# Substitutions in a minibinder against a bacterial acetyltransferase

Target, a bacterial acetyltransferase: MTDLRFDFIDPRHPLYEGELELRFRVLREPLGHAREDVKFPFENESLHLVAHAGGVVQGCVLFNPEDAHSGRLFQMAVLPSLQGKGLGAKLVRALEDELRKRGFRHVHLHARAPVVPFYERLGYAVYDEPFVEVGIPHRHMQRDL

Starting minibinder: NLTFKEFIKLYIKVGGPYDIEISKLKKADTKESRALAEKLSKEFKIISEVFAKYAEDNGWFND

A model of the two together, with the target as the first chain:
């Protein structure tokens, strides 16, 4: 845990299976979904940022480009932390820094409604109407980079 | 400690009515409805921060 590293990976990377396991355990298993249902159709087109130490993936966030300048942040998942180390914010900021370098200027996401304040603290704003996804209340949120 | 399902049920029970009522009051758009929407928004912000902290501590972010 002391040597936490942030790396962008693709589905061929050795850490990818650990990323899928994290996304399953944090985002899907609590909903009663199957391990096989974790992958999106656009896994290969997406950026995958993982936070890891000692071969263990502890957090991730993905980004799916929709055009040359914008895309969707998705599959944000972090292992629970007893010390509250702010890994979620670090993941979003690291993703945004890379997105700026690549020429992206706009990010949107589907926030589970309880975490809207987390994204607001990072400069995201709610837009459009509330909706339900995977049985959970959600809000559309966006930010100009 | 709450399971994820218990947490979501609690959030919906407590927070859902705030979203609905605030939206209705904003659409009504009278002096009185705007004042009440503002009051409810302040209450919801306090409540929402409590839920957000709990979700963050458990890593329950977004799909």
């Amino acid at each position: 845990m002391t040597d936490l590293r942030f790396d962008f990976i693709d589905p061929r990377h050795p850490l990818y299976e650990g990323e899928l396991e994290l996304r399953f355990r944090v985002l899907r298993e609590p909903l009663g979904h199957a391990r096989e249902d974790v992958k999106f159709p656009f896994e290969n087109e997406s950026l995958h940022l993982v936070a890891h130490a000692g071969g263990v993936v502890q957090g991730c966030v993905l980004f799916n480009p929709e055009d040359a300048h914008s895309g969707r942040l998705f599959q944000m998942a972090v292992l629970p932390s007893l010390q509250g180390k702010g890994l979620g914010a670090k993941l979003v900021r690291a993703l945004e820094d890379e997105l700026r370098k690549r020429g992206f200027r706009h990010v949107h996401l589907h926030a589970r409604a309880p975490v809207v304040p987390f994204y607001e603290r990072l400069g995201y704003a709610v837009y459009d109407e509330p909706f339900v996804e995977v049985g959970i209340p959600h809000r559309h949120m966006q930010r100009d980079l | 400690n709450l399971t994820f399902k218990e947490f979501i049920k609690l959030y919906i029970k407590v927070g859902g009515p705030y979203d609905i009522e605030i939206s209705k009051l904003k659409k009504a758009d009278t002096k009185e409805s705007r004042a009440l929407a503002e009051k409810l928004s302040k209450e919801f912000k306090i409540i929402s921060e409590v839920f957000a902290k709990y979700a963050e501590d458990n890593g329950w972010f977004n799909d």

All structures and outcomes described here were computed, and none was measured.

Variant 1. F61W replaced Phe61 in the binder's C-terminal loop, which packed against target Met76, Val78 and Phe118. Computed binding went down. Trp61 kept Met76 and Phe118 and made a backbone hydrogen bond to target Arg112, but lost Val78, while binder Asn62 exchanged its backbone pairing with Met76 for a different hydrogen bond. The larger ring probably shifted the loop.

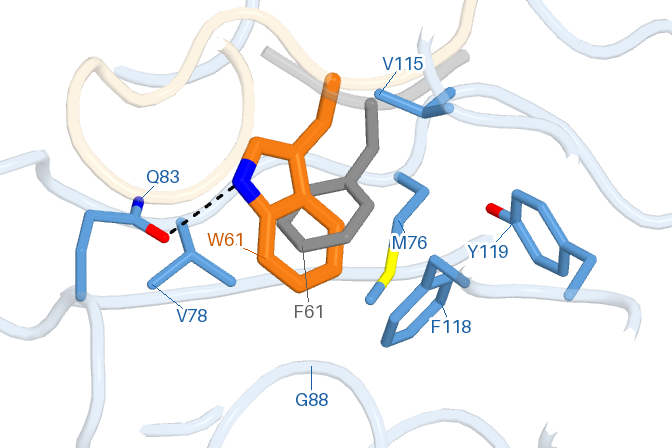
F61W beside target Met76, Val78 and Phe118, with the old side chain gray, the new one orange and target residues blue. These views use one predicted model apiece and draw its polar contacts as dashes; the description keeps to bonds found in a majority of the models.

Variant 2. F61R, also made in the starting design, put a charged side chain in place of the ring that lay on target Met76, Val78 and Phe118. Predicted binding was far weaker, and the complex could not be modelled reliably. This nonpolar patch presumably offered little to compensate for burying a charge.

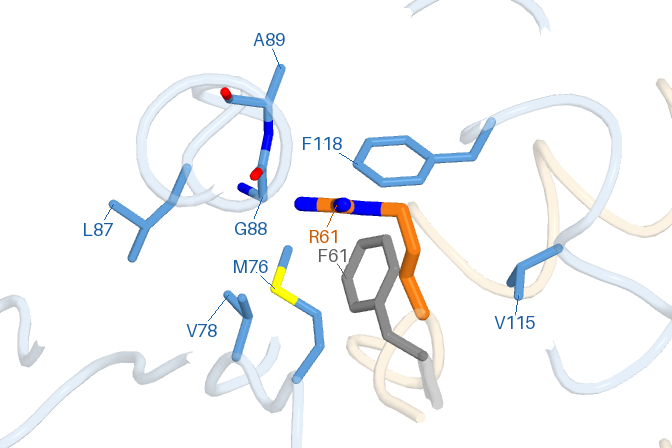
F61R laid onto the earlier design's pose, near target Met76, Val78 and Phe118.

Variant 3. I8L changed a residue in the binder's first helix that only grazed target Pro114, Ile136 and Pro137. The variant came out ahead in the prediction and became the working design. Leu8 packed against Ile136 and Pro137, suggesting that a branch farther from the backbone reached this hydrophobic surface better. Elsewhere, binder Lys45 gained a salt bridge to target Glu120, while binder Phe4 and Ile12 lost their packing on target Pro30 and Pro137, respectively.

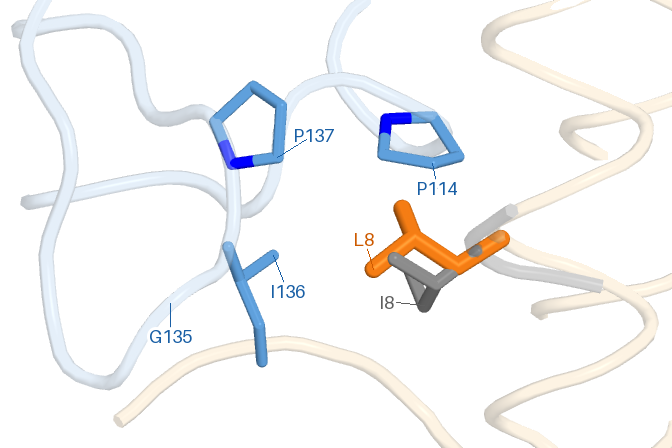
I8L with target Pro114, Ile136 and Pro137.

Variant 4. D63V replaced the binder's last residue. Asp63 formed salt bridges with target Arg28 and Arg112 and hydrogen bonds with Gln75 and His138, although it lay near the like charge of Glu133. Computed binding went down sharply. No dependable arrangement of the complex emerged, plausibly because valine lacked the side-chain carboxylate that paired with the arginines.

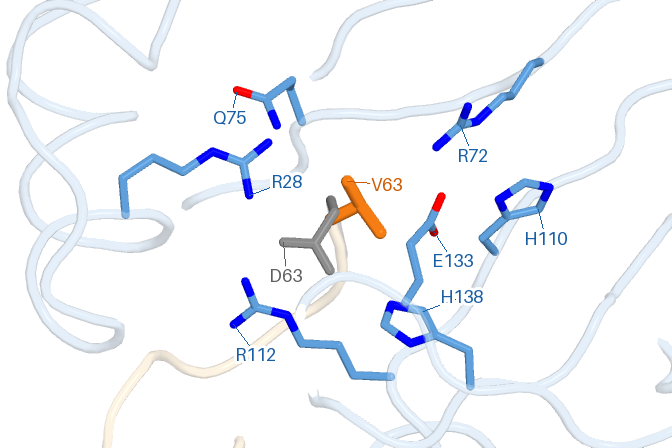
D63V among target Arg28, Gln75, Arg112 and His138.

Variant 5. G16L and S23T together changed two positions in the binder's first helix, neither in steady contact with the target. Predicted binding was stronger, and both substitutions entered the working design. Leu16 rested on target Pro137 and Thr23 on target Pro130. Binder Ile12 took over Leu8's contact with Pro137, binder Phe4 traded target Arg112 for Pro30, binder Asp19 packed against target Arg139, and the binder's Lys45 salt bridge disappeared. Leucine may have added nonpolar contact and steadied the helix, though this variant alone could not separate the substitutions.

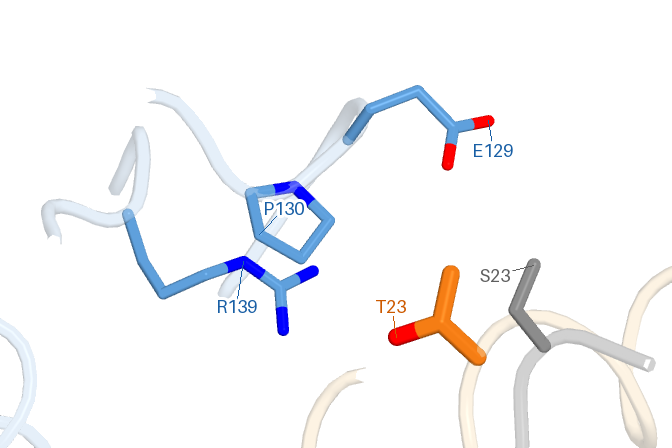
S23T near target Glu129, Pro130 and Arg139, with the old binder laid onto the new pose.

Variant 6. N58Y altered a residue in the binder's second helix that lay at the fringe of target Val26, Val78 and Pro80. It came out behind in the prediction. Tyr58 only brushed Val78 and Pro80, so the ring found no firm packing, and binder Thr23 gained a hydrogen bond to target Arg139. These contacts did not explain the decline.

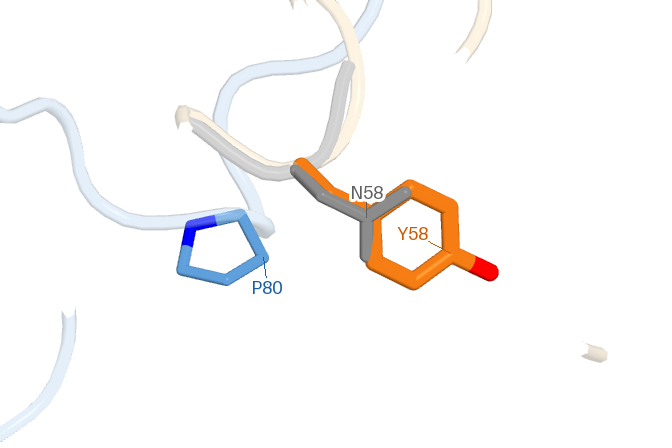
N58Y beside target Pro80.

Variant 7. D63K reversed the charge of the binder side chain that paired with target Arg28 and Arg112. Predicted binding was much weaker. Lys63 kept the backbone pairing with target Gln75 and formed a salt bridge with target Glu133, but lost both arginine bridges and approached the positive charge of target Arg72. Binder Asn62 also lost its backbone bond to target Met76. The site appeared to favor a negative charge despite Glu133.

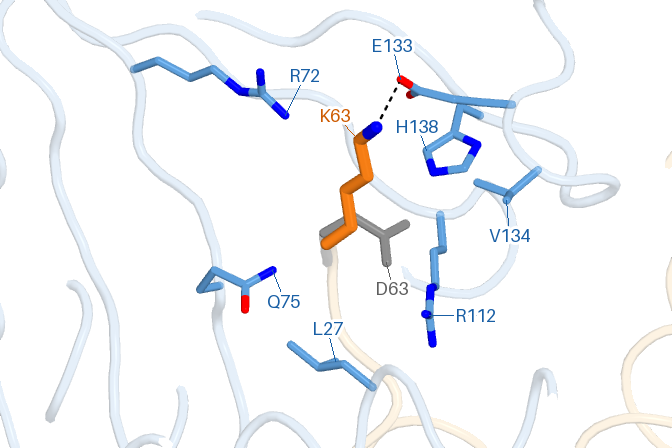
D63K with target Arg72, Gln75, Arg112 and Glu133.

Variant 8. T23E and D63A changed binder Thr23, which rested on target Pro130, and binder Asp63, which engaged target Arg28, Gln75, Arg112 and His138. The pair came out far behind in the prediction. Glu23 retained Pro130 and formed a salt bridge with target Arg139, against which binder Asp19 no longer packed. Ala63 kept the backbone pairing with Gln75 but lay against target Leu109 and Tyr119, and binder Asn62 lost its hold on Tyr119. The missing Asp63 salt bridges were a likely cost, but either substitution could have contributed.

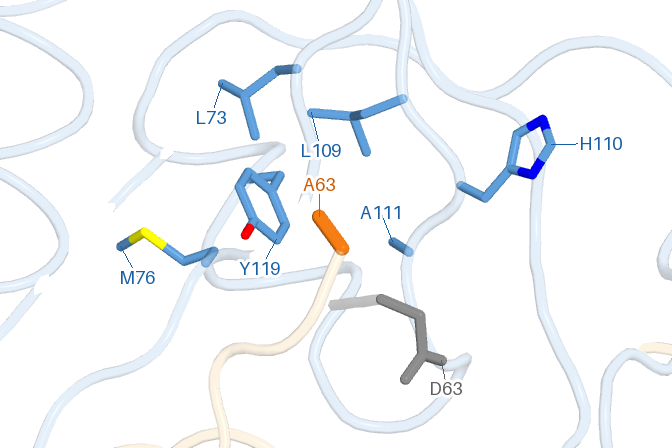
D63A near target Leu109, His110 and Tyr119, with the old binder laid onto the new pose.

Variant 9. N62Y replaced a binder loop residue that paired with the backbone of target Met76 and both packed against and hydrogen-bonded to target Tyr119. Computed binding went down steeply. Tyr62 lay on target Met76, Val78 and Phe118, while binder Phe61 lost Met76 and Val78 and binder Glu56 lost Phe118. The new ring seemed to compete for the patch that Phe61 had occupied, while giving up the asparagine's hydrogen bonds.

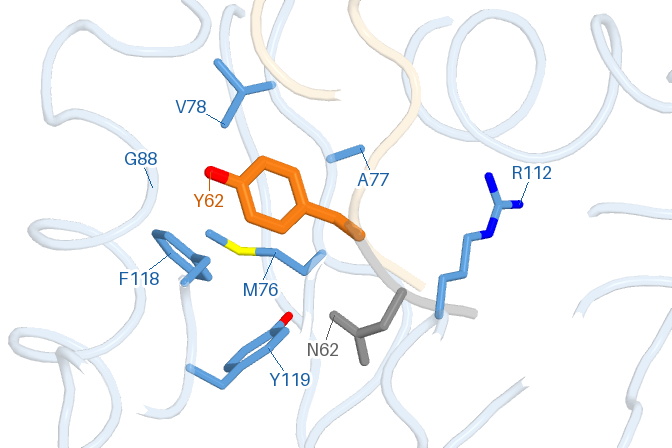
N62Y among target Met76, Val78, Phe118 and Tyr119.

Variant 10. T23S restored the starting serine where binder Thr23 touched target Pro130. Predicted binding was essentially unchanged, and the working design kept threonine. Ser23 still contacted Pro130 and added a hydrogen bond to target Arg139. Because Leu16 remained in place, this result pointed to G16L as the main source of the gain in variant 5.

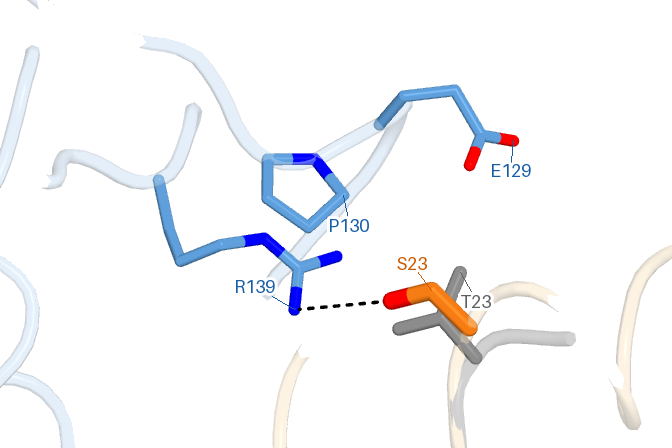
T23S with target Glu129, Pro130 and Arg139.

Variant 11. N62I put a branched hydrophobic residue where binder Asn62 hydrogen-bonded to target Met76 and Tyr119. Predicted binding was weaker. Ile62 nestled among target Leu73, Phe74, Met76, Ala111 and Tyr119 but made neither hydrogen bond. As with tyrosine, added nonpolar contact apparently did not repay the loss of polar interactions.

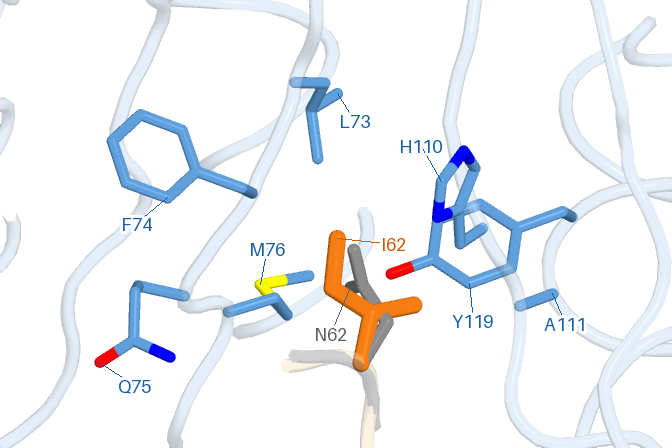
N62I among target Leu73, Phe74, Met76, Ala111 and Tyr119.

Variant 12. G15A changed a glycine in the binder's first helix that had no lasting target contact, and F61P removed the ring lying on target Met76, Val78 and Phe118. Together they came out far behind in the prediction. Ala15 also made no lasting contact, and Pro61 packed only against target Val26. Binder Asn62 lost its backbone bond to Met76, and binder Glu56 and Asp63 lost packing on target Phe118 and Arg28, respectively. Proline may have both vacated the patch and distorted the loop, although its effect was not isolated.

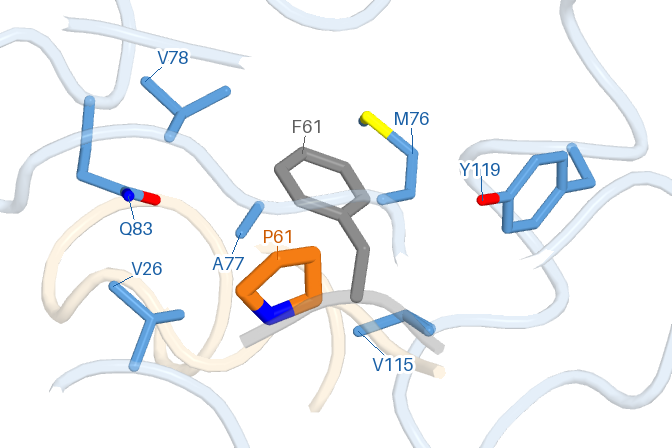
F61P with target Val26, Met76 and Val78.

Variant 13. D19E lengthened an acidic side chain in the binder's first helix that packed and formed a salt bridge with target Arg139. Computed binding went down. Glu19 made only glancing contact with target Ala113 and Arg139, and binder Ile12 lost its packing on target Pro137. Since the charge was conserved, the extra methylene probably placed the carboxylate poorly for pairing.

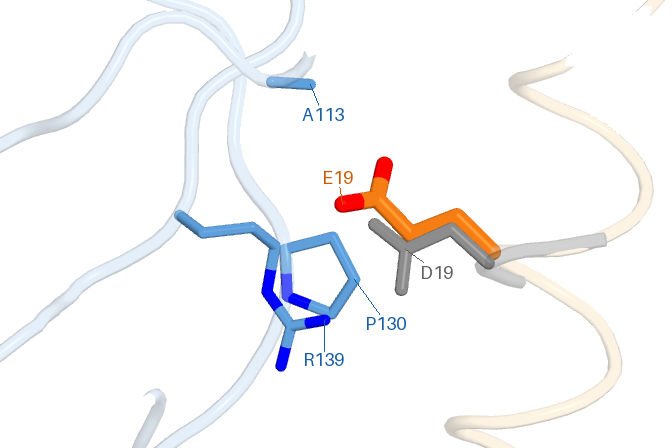
D19E near target Ala113, Pro130 and Arg139.

Variant 14. S48A removed a hydroxyl from a residue in the binder's second helix that lightly touched target Pro114 and Pro117. The variant came out about level in the prediction and was not retained. Ala48 made the same marginal contacts, suggesting that the hydroxyl contributed little.

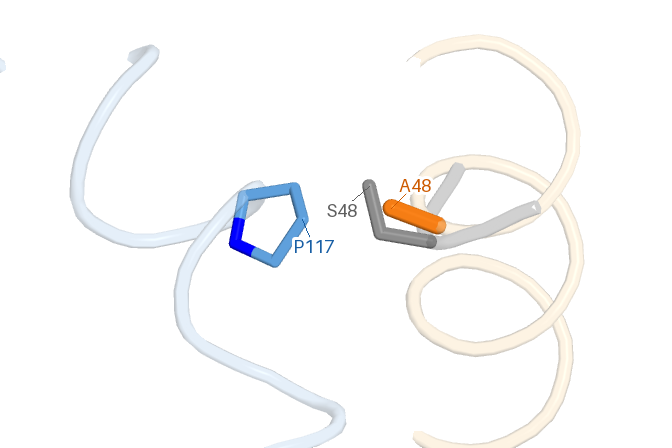
S48A beside target Pro117.

Variant 15. F51L shrank another side chain in the binder's second helix, one that just reached target Pro114. Computed binding held about steady, and Phe51 was kept. Leu51 likewise skimmed Pro114, while binder Thr23 gained a hydrogen bond to target Arg139 and binder Ile12 lost target Pro137. The interface did not appear to need an aromatic ring here.

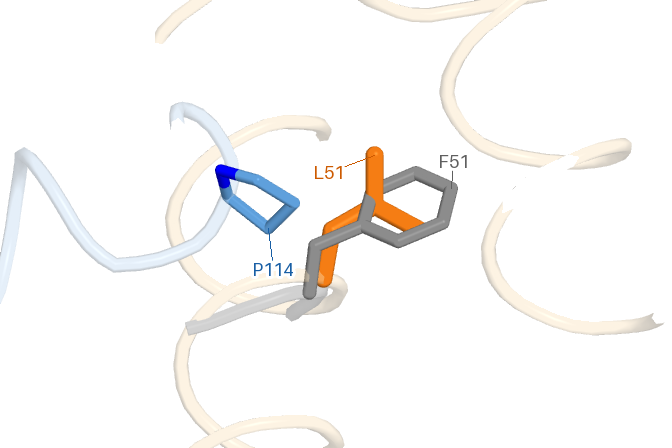
F51L beside target Pro114.

Variant 16. F4M replaced a ring early in the binder's first helix that lay against target Pro30, Leu31 and Ile136. Predicted binding was about the same, so the working design retained Phe4. Met4 kept Pro30 and Leu31 but lost Ile136, and binder Lys5 gained contact with Leu31. A flexible hydrophobic side chain seemed to serve this surface comparably well.

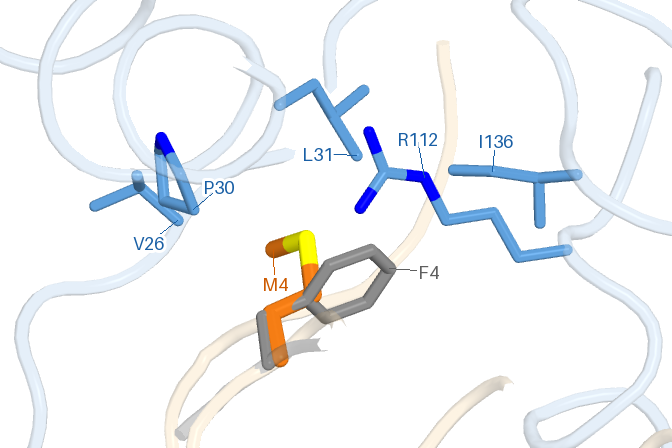
F4M with target Pro30, Leu31 and Ile136.

Variant 17. A52S added a hydroxyl to a residue in the binder's second helix that sat against target Pro117. Computed binding went up, and the substitution joined the working design. Ser52 kept Pro117, hydrogen-bonded to the backbone of target Phe118 and made a backbone-to-backbone bond with target Pro114. Binder Asp57 also gained packing on target Gln83. Serine was probably small enough to preserve the fit while supplying a partner for the target's main chain.

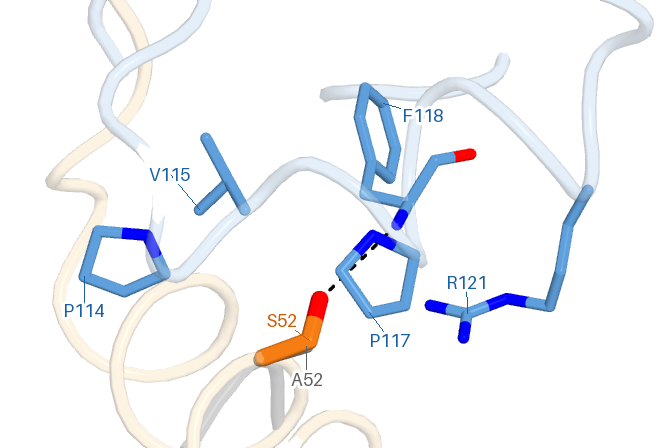
A52S with target Pro114, Pro117 and Phe118.

Variant 18. D63A, this time alone, removed the binder side-chain carboxylate that engaged target Arg28, Arg112 and His138. The variant came out behind in the prediction. Ala63 again kept the backbone pairing with target Gln75 and lay against target Leu109 and Tyr119, while binder Asp57 lost its packing on target Gln83. The lost salt bridges likely outweighed the new nonpolar contact. The decline was smaller than in variant 8, but the two differed at binder positions 23 and 52, so the gap could not be assigned to either.

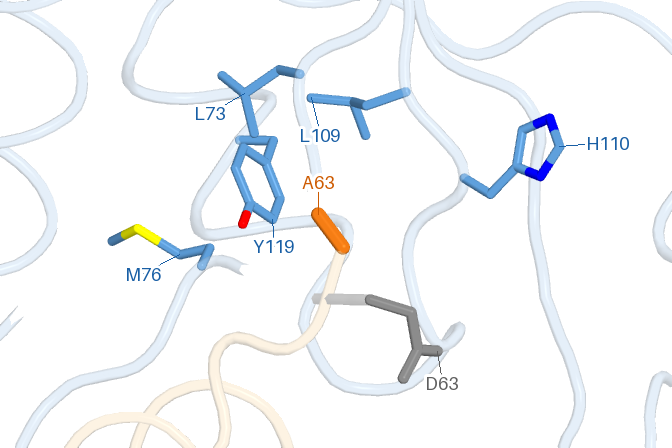
D63A near target Met76, Leu109 and Tyr119, with the old binder laid onto the new pose.

The best design overall was variant 17, which carried I8L, G16L, S23T and A52S. Its predicted binding was far stronger than that of the starting design, and its interface was modelled with confidence.

Final minibinder: NLTFKEFLKLYIKVGLPYDIEITKLKKADTKESRALAEKLSKEFKIISEVFSKYAEDNGWFND

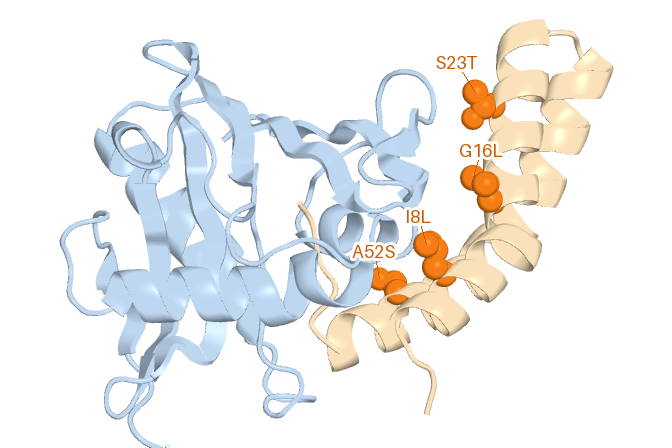
The whole final complex, with the target pale blue, the binder pale orange and side chains that differ from the start shown as orange spheres.

The predictions favored a binder ending in Phe61, Asn62 and Asp63, and every variant that altered this loop lowered computed binding. Position 61 was best served by a phenyl ring on target Met76, Val78 and Phe118. Position 62 favored a compact polar residue that hydrogen-bonded to target Met76 and Tyr119, and position 63 an acidic side chain paired with target Arg28 and Arg112.

Along the binder's first helix, the predictions favored leucines at positions 8 and 16 against target Ile136 and Pro137, and the short carboxylate of Asp19 against target Arg139. In the second helix, they favored a small hydrogen-bonding residue, Ser52, beside the target backbone at Pro114 and Phe118. Binder positions 4, 23, 48 and 51 tolerated the conservative substitutions tried. Binder Phe7 and Tyr11 packed against target Pro114, and binder Glu49 and Glu56 formed salt bridges with target Arg121, but their importance was not tested.

The predictions disfavored a larger ring or a positive charge at binder position 61, and probably proline as well. They also went against bulky or hydrophobic residues at 62, neutral or positive side chains at 63, and a longer acid at 19.